# Side-chain swaps in a minibinder against gp36

A tryptophan, with its broad indole ring, is the most distinctive residue of the site considered here on the Mu-like prophage protein gp36 from Hyphomicrobiales. It belongs to a mostly helical surface that mixes nonpolar, polar and charged side chains.

Target sequence: MTYATRADIEAIYGASHLATLVAHDVDLDVAVGRALDAAARQMEPYLRKRYRLPLPAGASQMLMQCAIDIACWQLAPAGDRISEQIEKRAKLRLEFLRELAAGKVDLVELDTYLLQPAAEGTVSEGSTSGASFSADQRRWPAGGDML

Starting minibinder, 94 residues: SNFSPELRKKFREISSLLLSGEAREAVKLAREVLKKNPGNPAVKEKLLEIFEDYVRKNEGFEEYPAPPLGGEFMRRLKENLRAARELIEEIKSQ

Predicted structure:
């Protein structure tokens, strides 16, 4: 299971982007396929902490973006200016995955795959609707302090 | 820097093995390259570049997860990083 395709990378970064990362005598499809597989292997320990795997293909645009940026980082040659930008983007996605696994951020499109709702997490069954009520559940009055 | 085509192919094979998660095989091949090129500082430098890049790109995943879901994957990752780090130290100590 991979969370992105070569076509996804090309749609976001352009068709020539991958060609700049890989030596001319390397099969680009094979290299990119291996990089996407590596990205999937690296993402899955974080996802396994919160979600039942496998996830459906295309279940999350954010996970697709994580896979793309990590795969490009795995492909990038060491020690040049372009590789530094790719590395920075991949490290942001790694931090997101860490926060996702820790429960500090959520992907609501994946709620039906959460491991916790069936065990200890039934506290909000039926009371948390799928609308954007989270802003309405604040304990403070909107727009002002009481003092 | 000015490596033979055969040696460049070996470096690409090592990098491909690392990308595929086969760090033990990559280390084995790197040691064969060192044996065939004893005392060659350019070969040592290139292998350090390859393996240090691998460690840098993969060590951030080592801290996770708890619980050890997919414990085989995490054990393999830790074994791979250990093998790469051992080779790096071996080269630097020469």
């Amino acid at each position: 299971m991979t969370y992105a395709t070569r076509a996804d990378i090309e749609a976001i970064y352009g068709a020539s982007h991958l060609a700049t990362l890989v030596a001319h005598d390397v099969d680009l499809d094979v290299a990119v396929g291996r990089a996407l597989d590596a990205a999937a292997r690296q993402m899955e320990p974080y996802l396994r902490k919160r979600y039942r795997l496998p996830l459906p293909a295309g279940a999350s645009q954010m996970l697709m973006q994580c896979a793309i940026d990590i795969a490009c980082w795995q492909l990038a040659p060491a020690g040049d200016r372009i590789s530094e930008q790719i590395e920075k983007r991949a490290k942001l996605r790694l931090e997101f995955l860490r926060e996702l696994a820790a429960g500090k951020v959520d992907l609501v499109e994946l709620d039906t795959y959460l491991l916790q709702p069936a065990a200890e997490g039934t506290v909000s069954e039926g009371s948390t609707s799928g609308a954007s009520f989270s802003a309405d559940q604040r304990r403070w009055p909107a727009g002002g302090d009481m003092l | 820097s000015n490596f033979s085509p055969e040696l460049r192919k070996k470096f690409r094979e090592i990098s491909s093995l690392l990308l595929s998660g086969e760090a033990r095989e990559a280390v084995k091949l790197a040691r064969e390259v060192l044996k065939k090129n004893p005392g060659n500082p350019a070969v040592k430098e290139k292998l350090l570049e390859i393996f240090e890049d691998y460690v840098r790109k993969n060590e951030g995943f080592e801290e996770y997860p708890a619980p050890p879901l997919g414990g085989e994957f995490m054990r393999r990752l830790k074994e791979n990083l250990r093998a790469a780090r051992e080779l790096i130290e071996e080269i630097k100590s020469q």

All structures and effects on binding described here come from computation rather than experiment. Each round makes one or more swaps in the working design, the best variant so far, and is compared with it.

## Round 1: L19E

The swap L19E, in binder helix 1, reduces predicted binding. Binder Leu19 rests against target Arg34 and Ala35, and its backbone hydrogen-bonds to target Arg41. The variant cannot be placed reliably, but a plausible cost is the burial of a carboxylate where a hydrocarbon sat. Leucine stays.

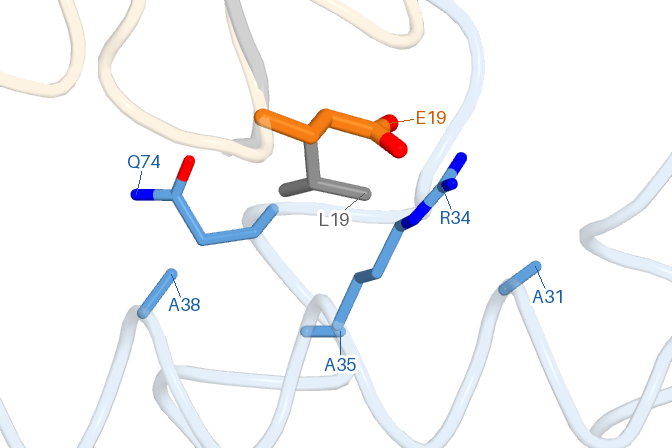
L19E overlaid on the earlier pose, with the old side chain gray, the new one orange, and target residues including Arg34 and Ala35 blue. Here and below, any dashes link polar atoms that lie close in one sampled model; the description keeps to bonds found in a majority of the models.

## Round 2: K57S

Predicted binding is reduced by K57S, in helix 3. Binder Lys57 lies along target Trp73 and Gln74 and donates hydrogen bonds to the backbone of Trp73 and Ala76. Serine is probably too short to do both jobs, although the variant's pose is uncertain. Lysine is retained.

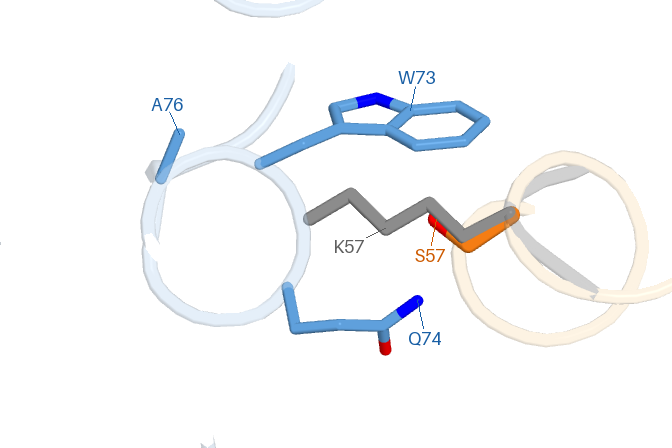
K57S overlaid on the earlier pose, beside target Trp73, Gln74 and Ala76.

## Round 3: G70A

With G70A, in the loop before helix 4, predicted binding is essentially unchanged. Binder Gly70 only grazes target Arg48, and alanine makes no lasting target contact. The added methyl group appears to have nothing to engage, and the swap is not kept.

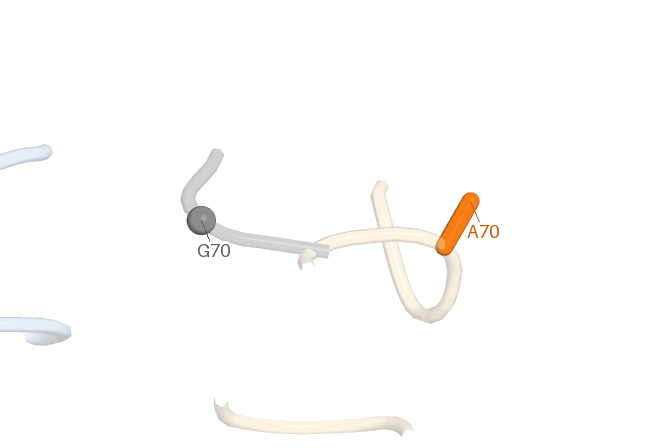
G70A with the old binder overlaid on the new pose and no target residue near enough to draw.

## Round 4: K57E

K57E reduces predicted binding. The backbone carbonyls of target Trp73 and Ala76 accept hydrogen bonds, which the binder's lysine can donate and a charged glutamate cannot. This mismatch is a likely explanation, though there is no dependable pose to confirm it. The working design keeps Lys57.

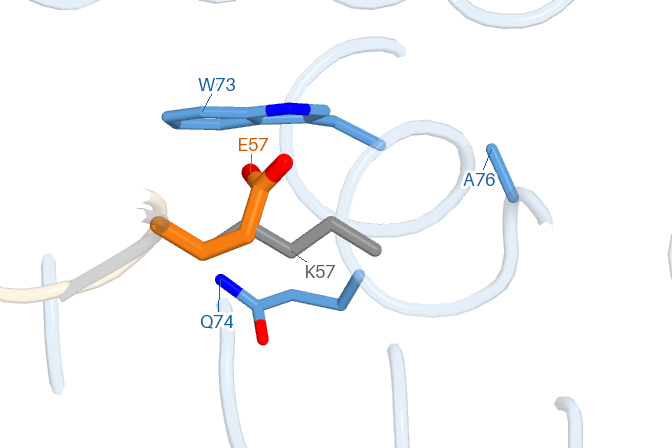
K57E superimposed on the earlier pose, with target Trp73, Gln74 and Ala76.

## Round 5: L19V

L19V leaves predicted binding about the same. Valine is smaller than leucine but still nonpolar, so it may suit the surface at target Arg34 and Ala35 better than glutamate does. Its own contacts are uncertain because the variant is not confidently placed, and leucine remains.

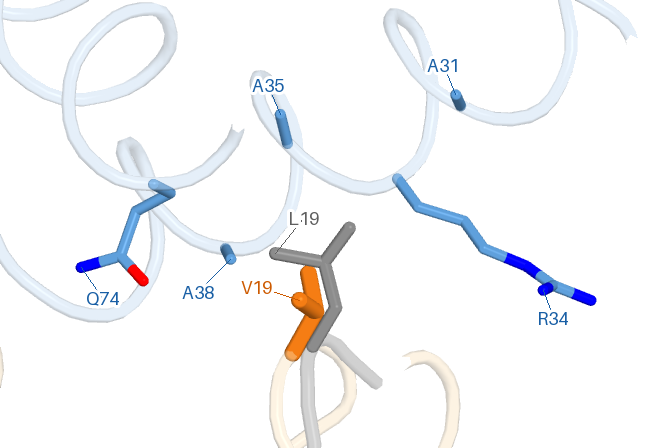
L19V among target Ala31, Arg34, Ala35, Ala38 and Gln74.

## Round 6: S20R

Under S20R, in helix 1, predicted binding is reduced. Binder Ser20 lightly brushes target Arg34 and Arg41. The variant has no reliable pose, but another arginine near these positive side chains would be expected to meet repulsion. The swap is dropped.

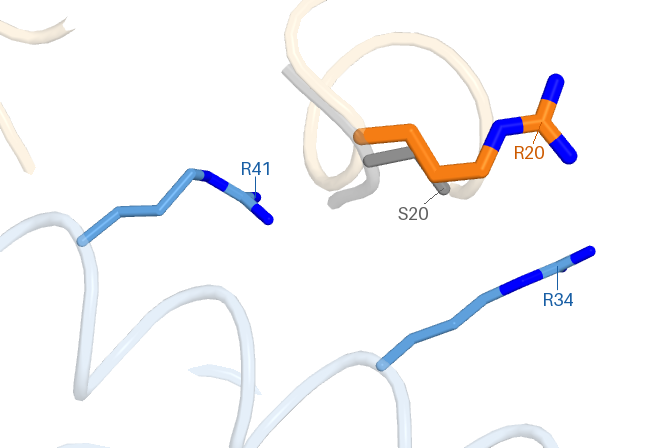
S20R overlaid on the earlier pose, near target Arg34 and Arg41.

## Round 7: E49F

Predicted binding shows no clear change with E49F, in helix 3. Binder Glu49 makes only glancing contact with target Ala78, which suggests that little depends on it. Where the phenylalanine ring would lie is unresolved, and glutamate stays.

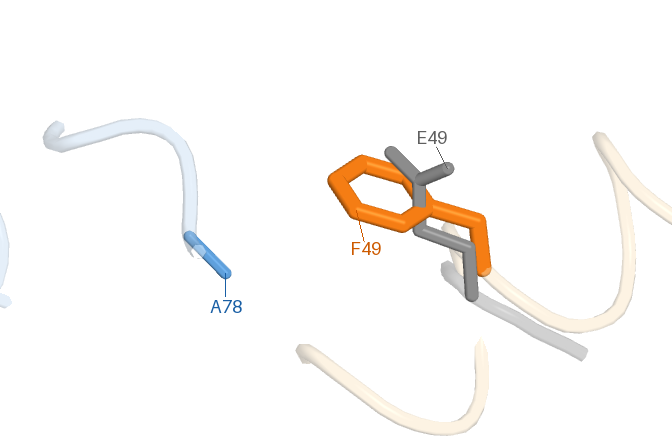
E49F beside target Ala78.

## Round 8: S20D

S20D improves predicted binding. Like serine, binder Asp20 only skims target Arg34 and Arg41, so the contacts alone do not explain the gain. Charge attraction acts without tight packing, however, and would account for the opposite effects of aspartate and arginine here. Asp20 enters the working design.

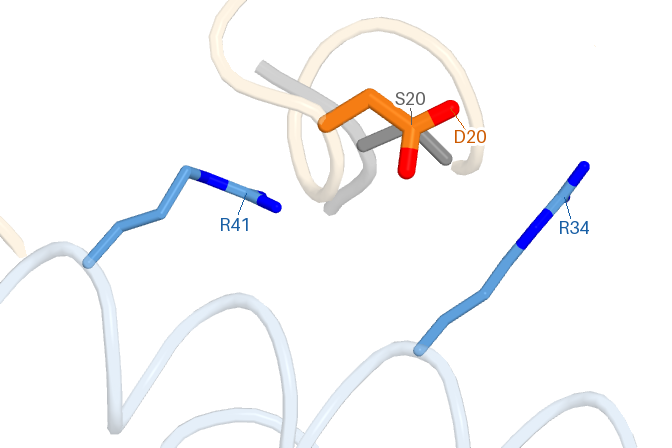
S20D with target Arg34 and Arg41.

## Round 9: S15F

Predicted binding is improved by S15F, in helix 1. Binder Ser15 has no persistent partner on the target, whereas phenylalanine reaches target Leu75. Covering that nonpolar side chain with an aromatic ring probably shields both from water without sacrificing an existing contact. Phe15 is carried forward.

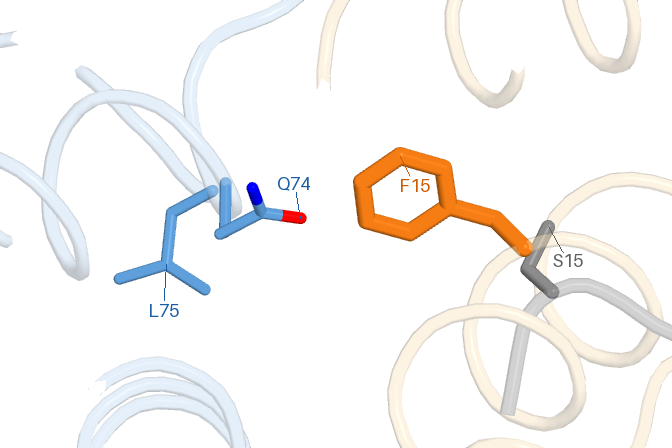
S15F beside target Gln74 and Leu75.

## Round 10: G60L

G60L, in helix 3, greatly improves predicted binding. Binder Gly60 offers a backbone hydrogen bond to target Arg98. Leucine instead nestles among target Trp73, Ala90, Lys91 and Leu94, apparently filling a nonpolar space that glycine leaves empty. Even lysine can line such a space, because its charge sits at the end of a hydrocarbon chain. Leucine also generally favors a helix more than glycine does.

The pose shifts as well. Binder Asp20 gains a salt bridge to target Arg41, and binder Arg56 settles against Trp73. Binder Lys57 now bonds to Trp73 through its own backbone and loses its bond to that residue's backbone. Contacts from binder Glu49 to target Ala78 and from binder Asn58 to target Gln42 are also lost. The gain may therefore reflect rearrangement as well as local packing. Leu60 is adopted.

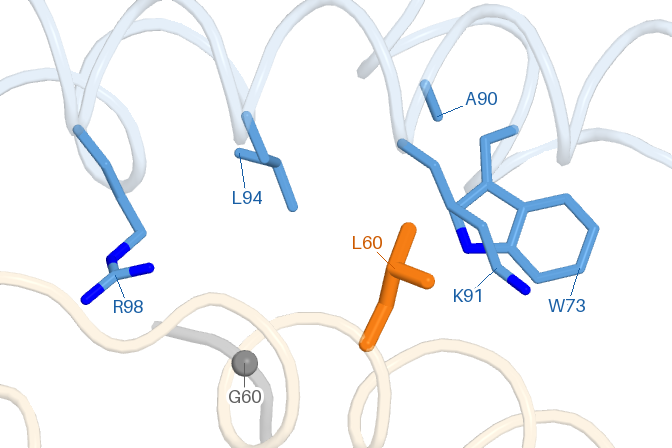
G60L with target Trp73, Ala90, Lys91, Leu94 and Arg98.

## Round 11: L60I+P67D

The pair L60I+P67D sharply reduces predicted binding. Binder Ile60 still meets target Trp73, Lys91 and Leu94 but misses Ala90. In the binder loop, Pro67 sits against target Tyr46, Lys49 and Ala101, whereas aspartate only grazes Lys49. Nearby binder Pro65 also loses contact with target Arg98.

Isoleucine branches closer to the backbone and may fit less well, while removing proline may loosen the loop. The two effects cannot be separated, and neither swap is kept.

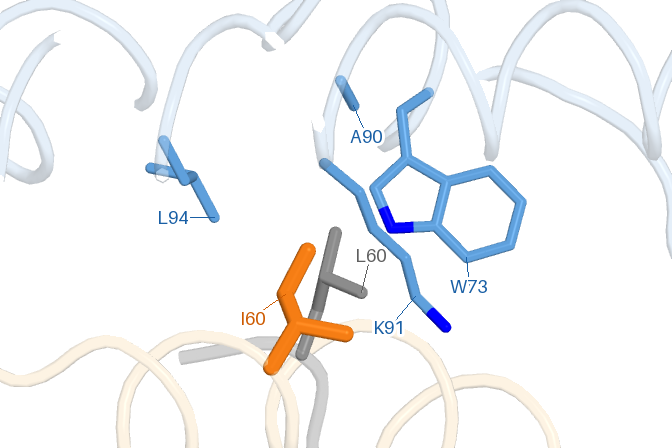
L60I among target Trp73, Ala90, Lys91 and Leu94.

## Round 12: R8H+A66L

Predicted binding is greatly reduced with R8H+A66L. In helix 1, histidine loses the faint contact of binder Arg8 with target Asp25. In the loop, binder Ala66 fits against target Pro45 and Tyr46, yet the larger leucine only brushes Pro45, which hints that there is too little room for it.

Binder Lys57 and Asn58 regain hydrogen bonds, but the salt bridge from binder Asp20 to target Arg41 disappears, as does some packing by binder Leu19 and Arg56. Neither swap can be blamed alone, and both are discarded.

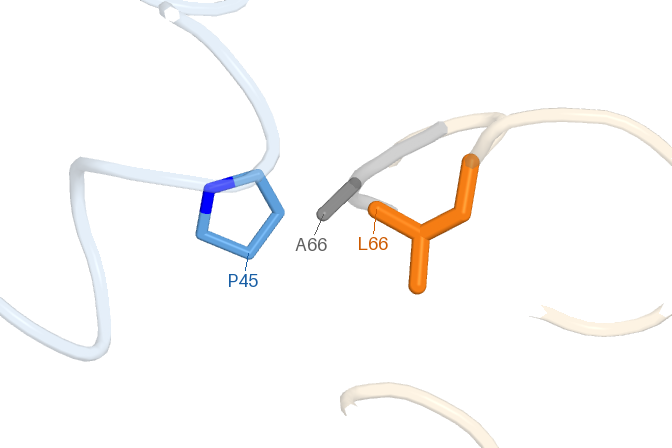
A66L near target Pro45, with the old binder overlaid on the new pose.

## Round 13: R56F+K57Y

R56F+K57Y, in helix 3, strongly reduces predicted binding. Both original binder residues lean on target Trp73, and Lys57 also hydrogen-bonds to the backbone of target Gln74 and Ala76. Two rigid, uncharged rings may be unable to reproduce this arrangement. The variant's pose is unreliable and each swap's share is unknown. The working design stands.

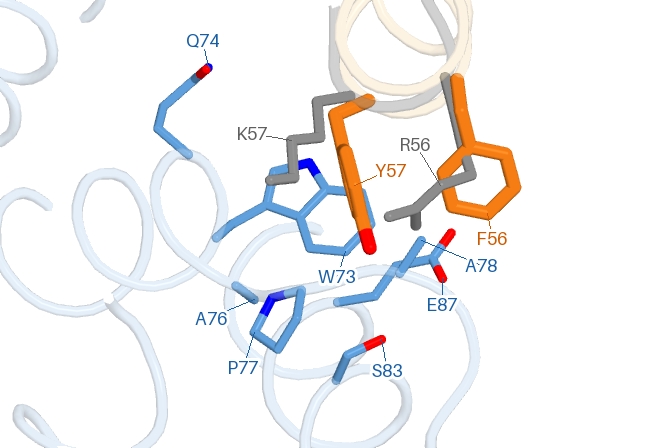
R56F+K57Y overlaid on the earlier pose, with target residues including Trp73, Gln74, Ala76 and Glu87.

## Round 14: K28R+N58D

With K28R+N58D, predicted binding is much reduced. Binder position 28, in helix 2, has no stable target contact before or after, and position 58, in helix 3, remains in marginal contact with target Gln42 and Gln74. Binder Phe61 gains packing on target Ile70, while binder Pro65 loses it on target Arg98. These small differences do not explain so large a loss. Both swaps are set aside.

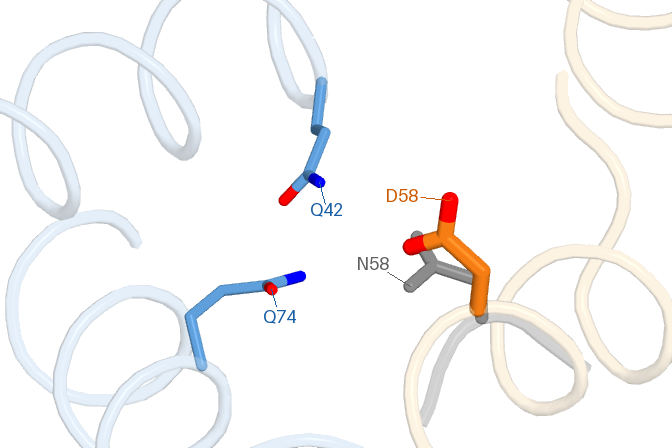
N58D beside target Gln42 and Gln74.

## Round 15: S16Y+K57R

S16Y+K57R improves predicted binding. In helix 1, binder Ser16 hydrogen-bonds to target Arg34. Tyrosine instead spreads over target Val26, Val30, Ala31 and Arg34 and bonds to the backbone of Asp27. Binder Arg57 preserves the lysine's contacts and adds target Leu75, both packing against it and bonding to its backbone, plausibly because a guanidinium group can donate across a wider span.

Binder Arg12, Phe15 and Leu19 also gain contacts, while Arg56 and Tyr64 lose some packing and Asp20 loses its bridge to target Arg41. The benefit belongs to the pair, and both swaps are carried forward.

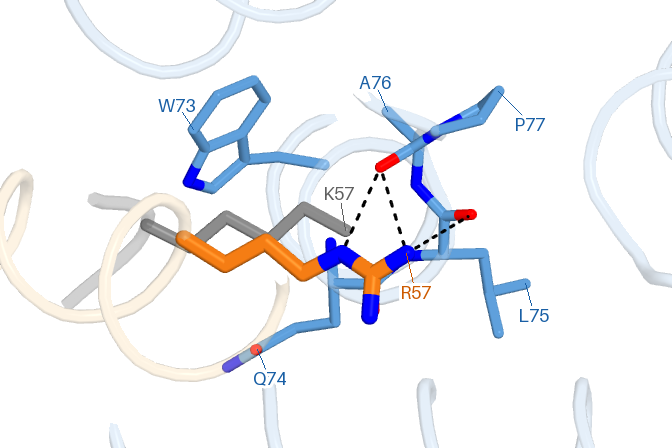
K57R with target Trp73, Gln74, Leu75, Ala76 and Pro77.

## Round 16: L19N

Predicted binding is sharply reduced by L19N. In the working design, Leu19 now touches target Ala31, Arg34, Gln74 and Leu75. Asparagine is similar in size, but its amide would probably give up water here without finding good replacement partners. No trustworthy pose is available to check this, and leucine is retained.

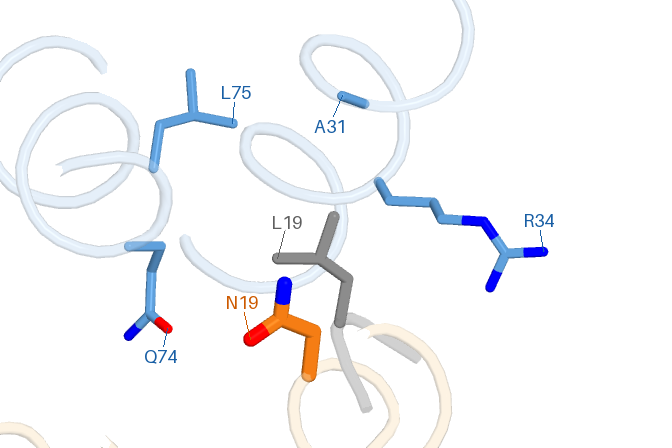
L19N among target Ala31, Arg34, Gln74 and Leu75.

## Round 17: L19R

L19R greatly reduces predicted binding. It puts a long, positive side chain where the binder's leucine packs against target Arg34 and Leu75. The pose is again uncertain, but glutamate, asparagine and arginine all fare poorly while valine is tolerated, which suggests a need for nonpolar character. Leu19 stays.

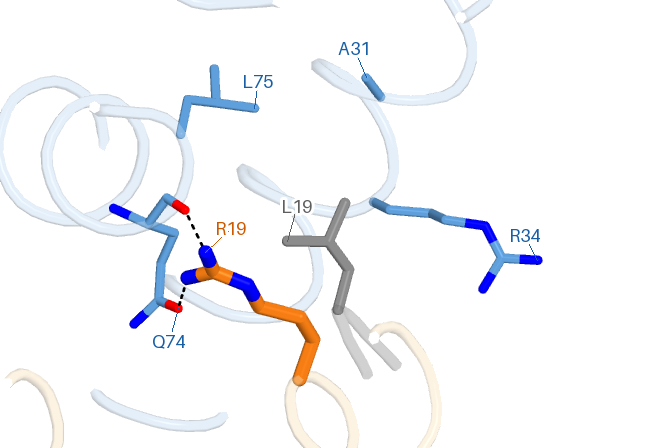
L19R with target Ala31, Arg34, Gln74 and Leu75.

## S15F+S16Y+S20D+K57R+G60L

The best variant of the series is the working design from round 15. Its predicted binding is greatly improved over the start, and its interface is modelled with confidence.

Final sequence: SNFSPELRKKFREIFYLLLDGEAREAVKLAREVLKKNPGNPAVKEKLLEIFEDYVRRNELFEEYPAPPLGGEFMRRLKENLRAARELIEEIKSQ

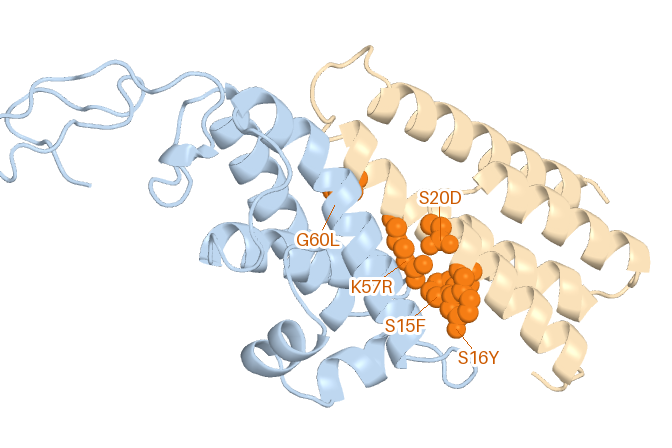
The whole final complex, with the target pale blue, the binder pale orange, and side chains that differ from the start as orange spheres.

## What gp36 wants from a binder

Around target Trp73, the predictions favor leucine at binder position 60, reaching target Lys91 and Leu94. They also favor a long, positive hydrogen-bond donor at binder position 57 for the target backbone from Gln74 to Ala76. Serine and glutamate are disfavored there, and arginine's advantage is seen only together with Tyr16.

Along binder helix 1, they favor aromatic rings at 15 and 16 near target Val26, an aliphatic side chain at 19, and aspartate at 20 facing target Arg34 and Arg41. Polar or charged residues at 19 and arginine at 20 are best avoided.

Binder Phe61, Phe73 and the loop from Tyr64 to Pro67 complete the modelled interface, covering target Gln42, Pro45, Tyr46 and Leu94. On the more limited evidence of paired swaps, the predictions favor keeping binder Asn58, Ala66 and Pro67, and avoiding aromatic rings at 56 and 57 together.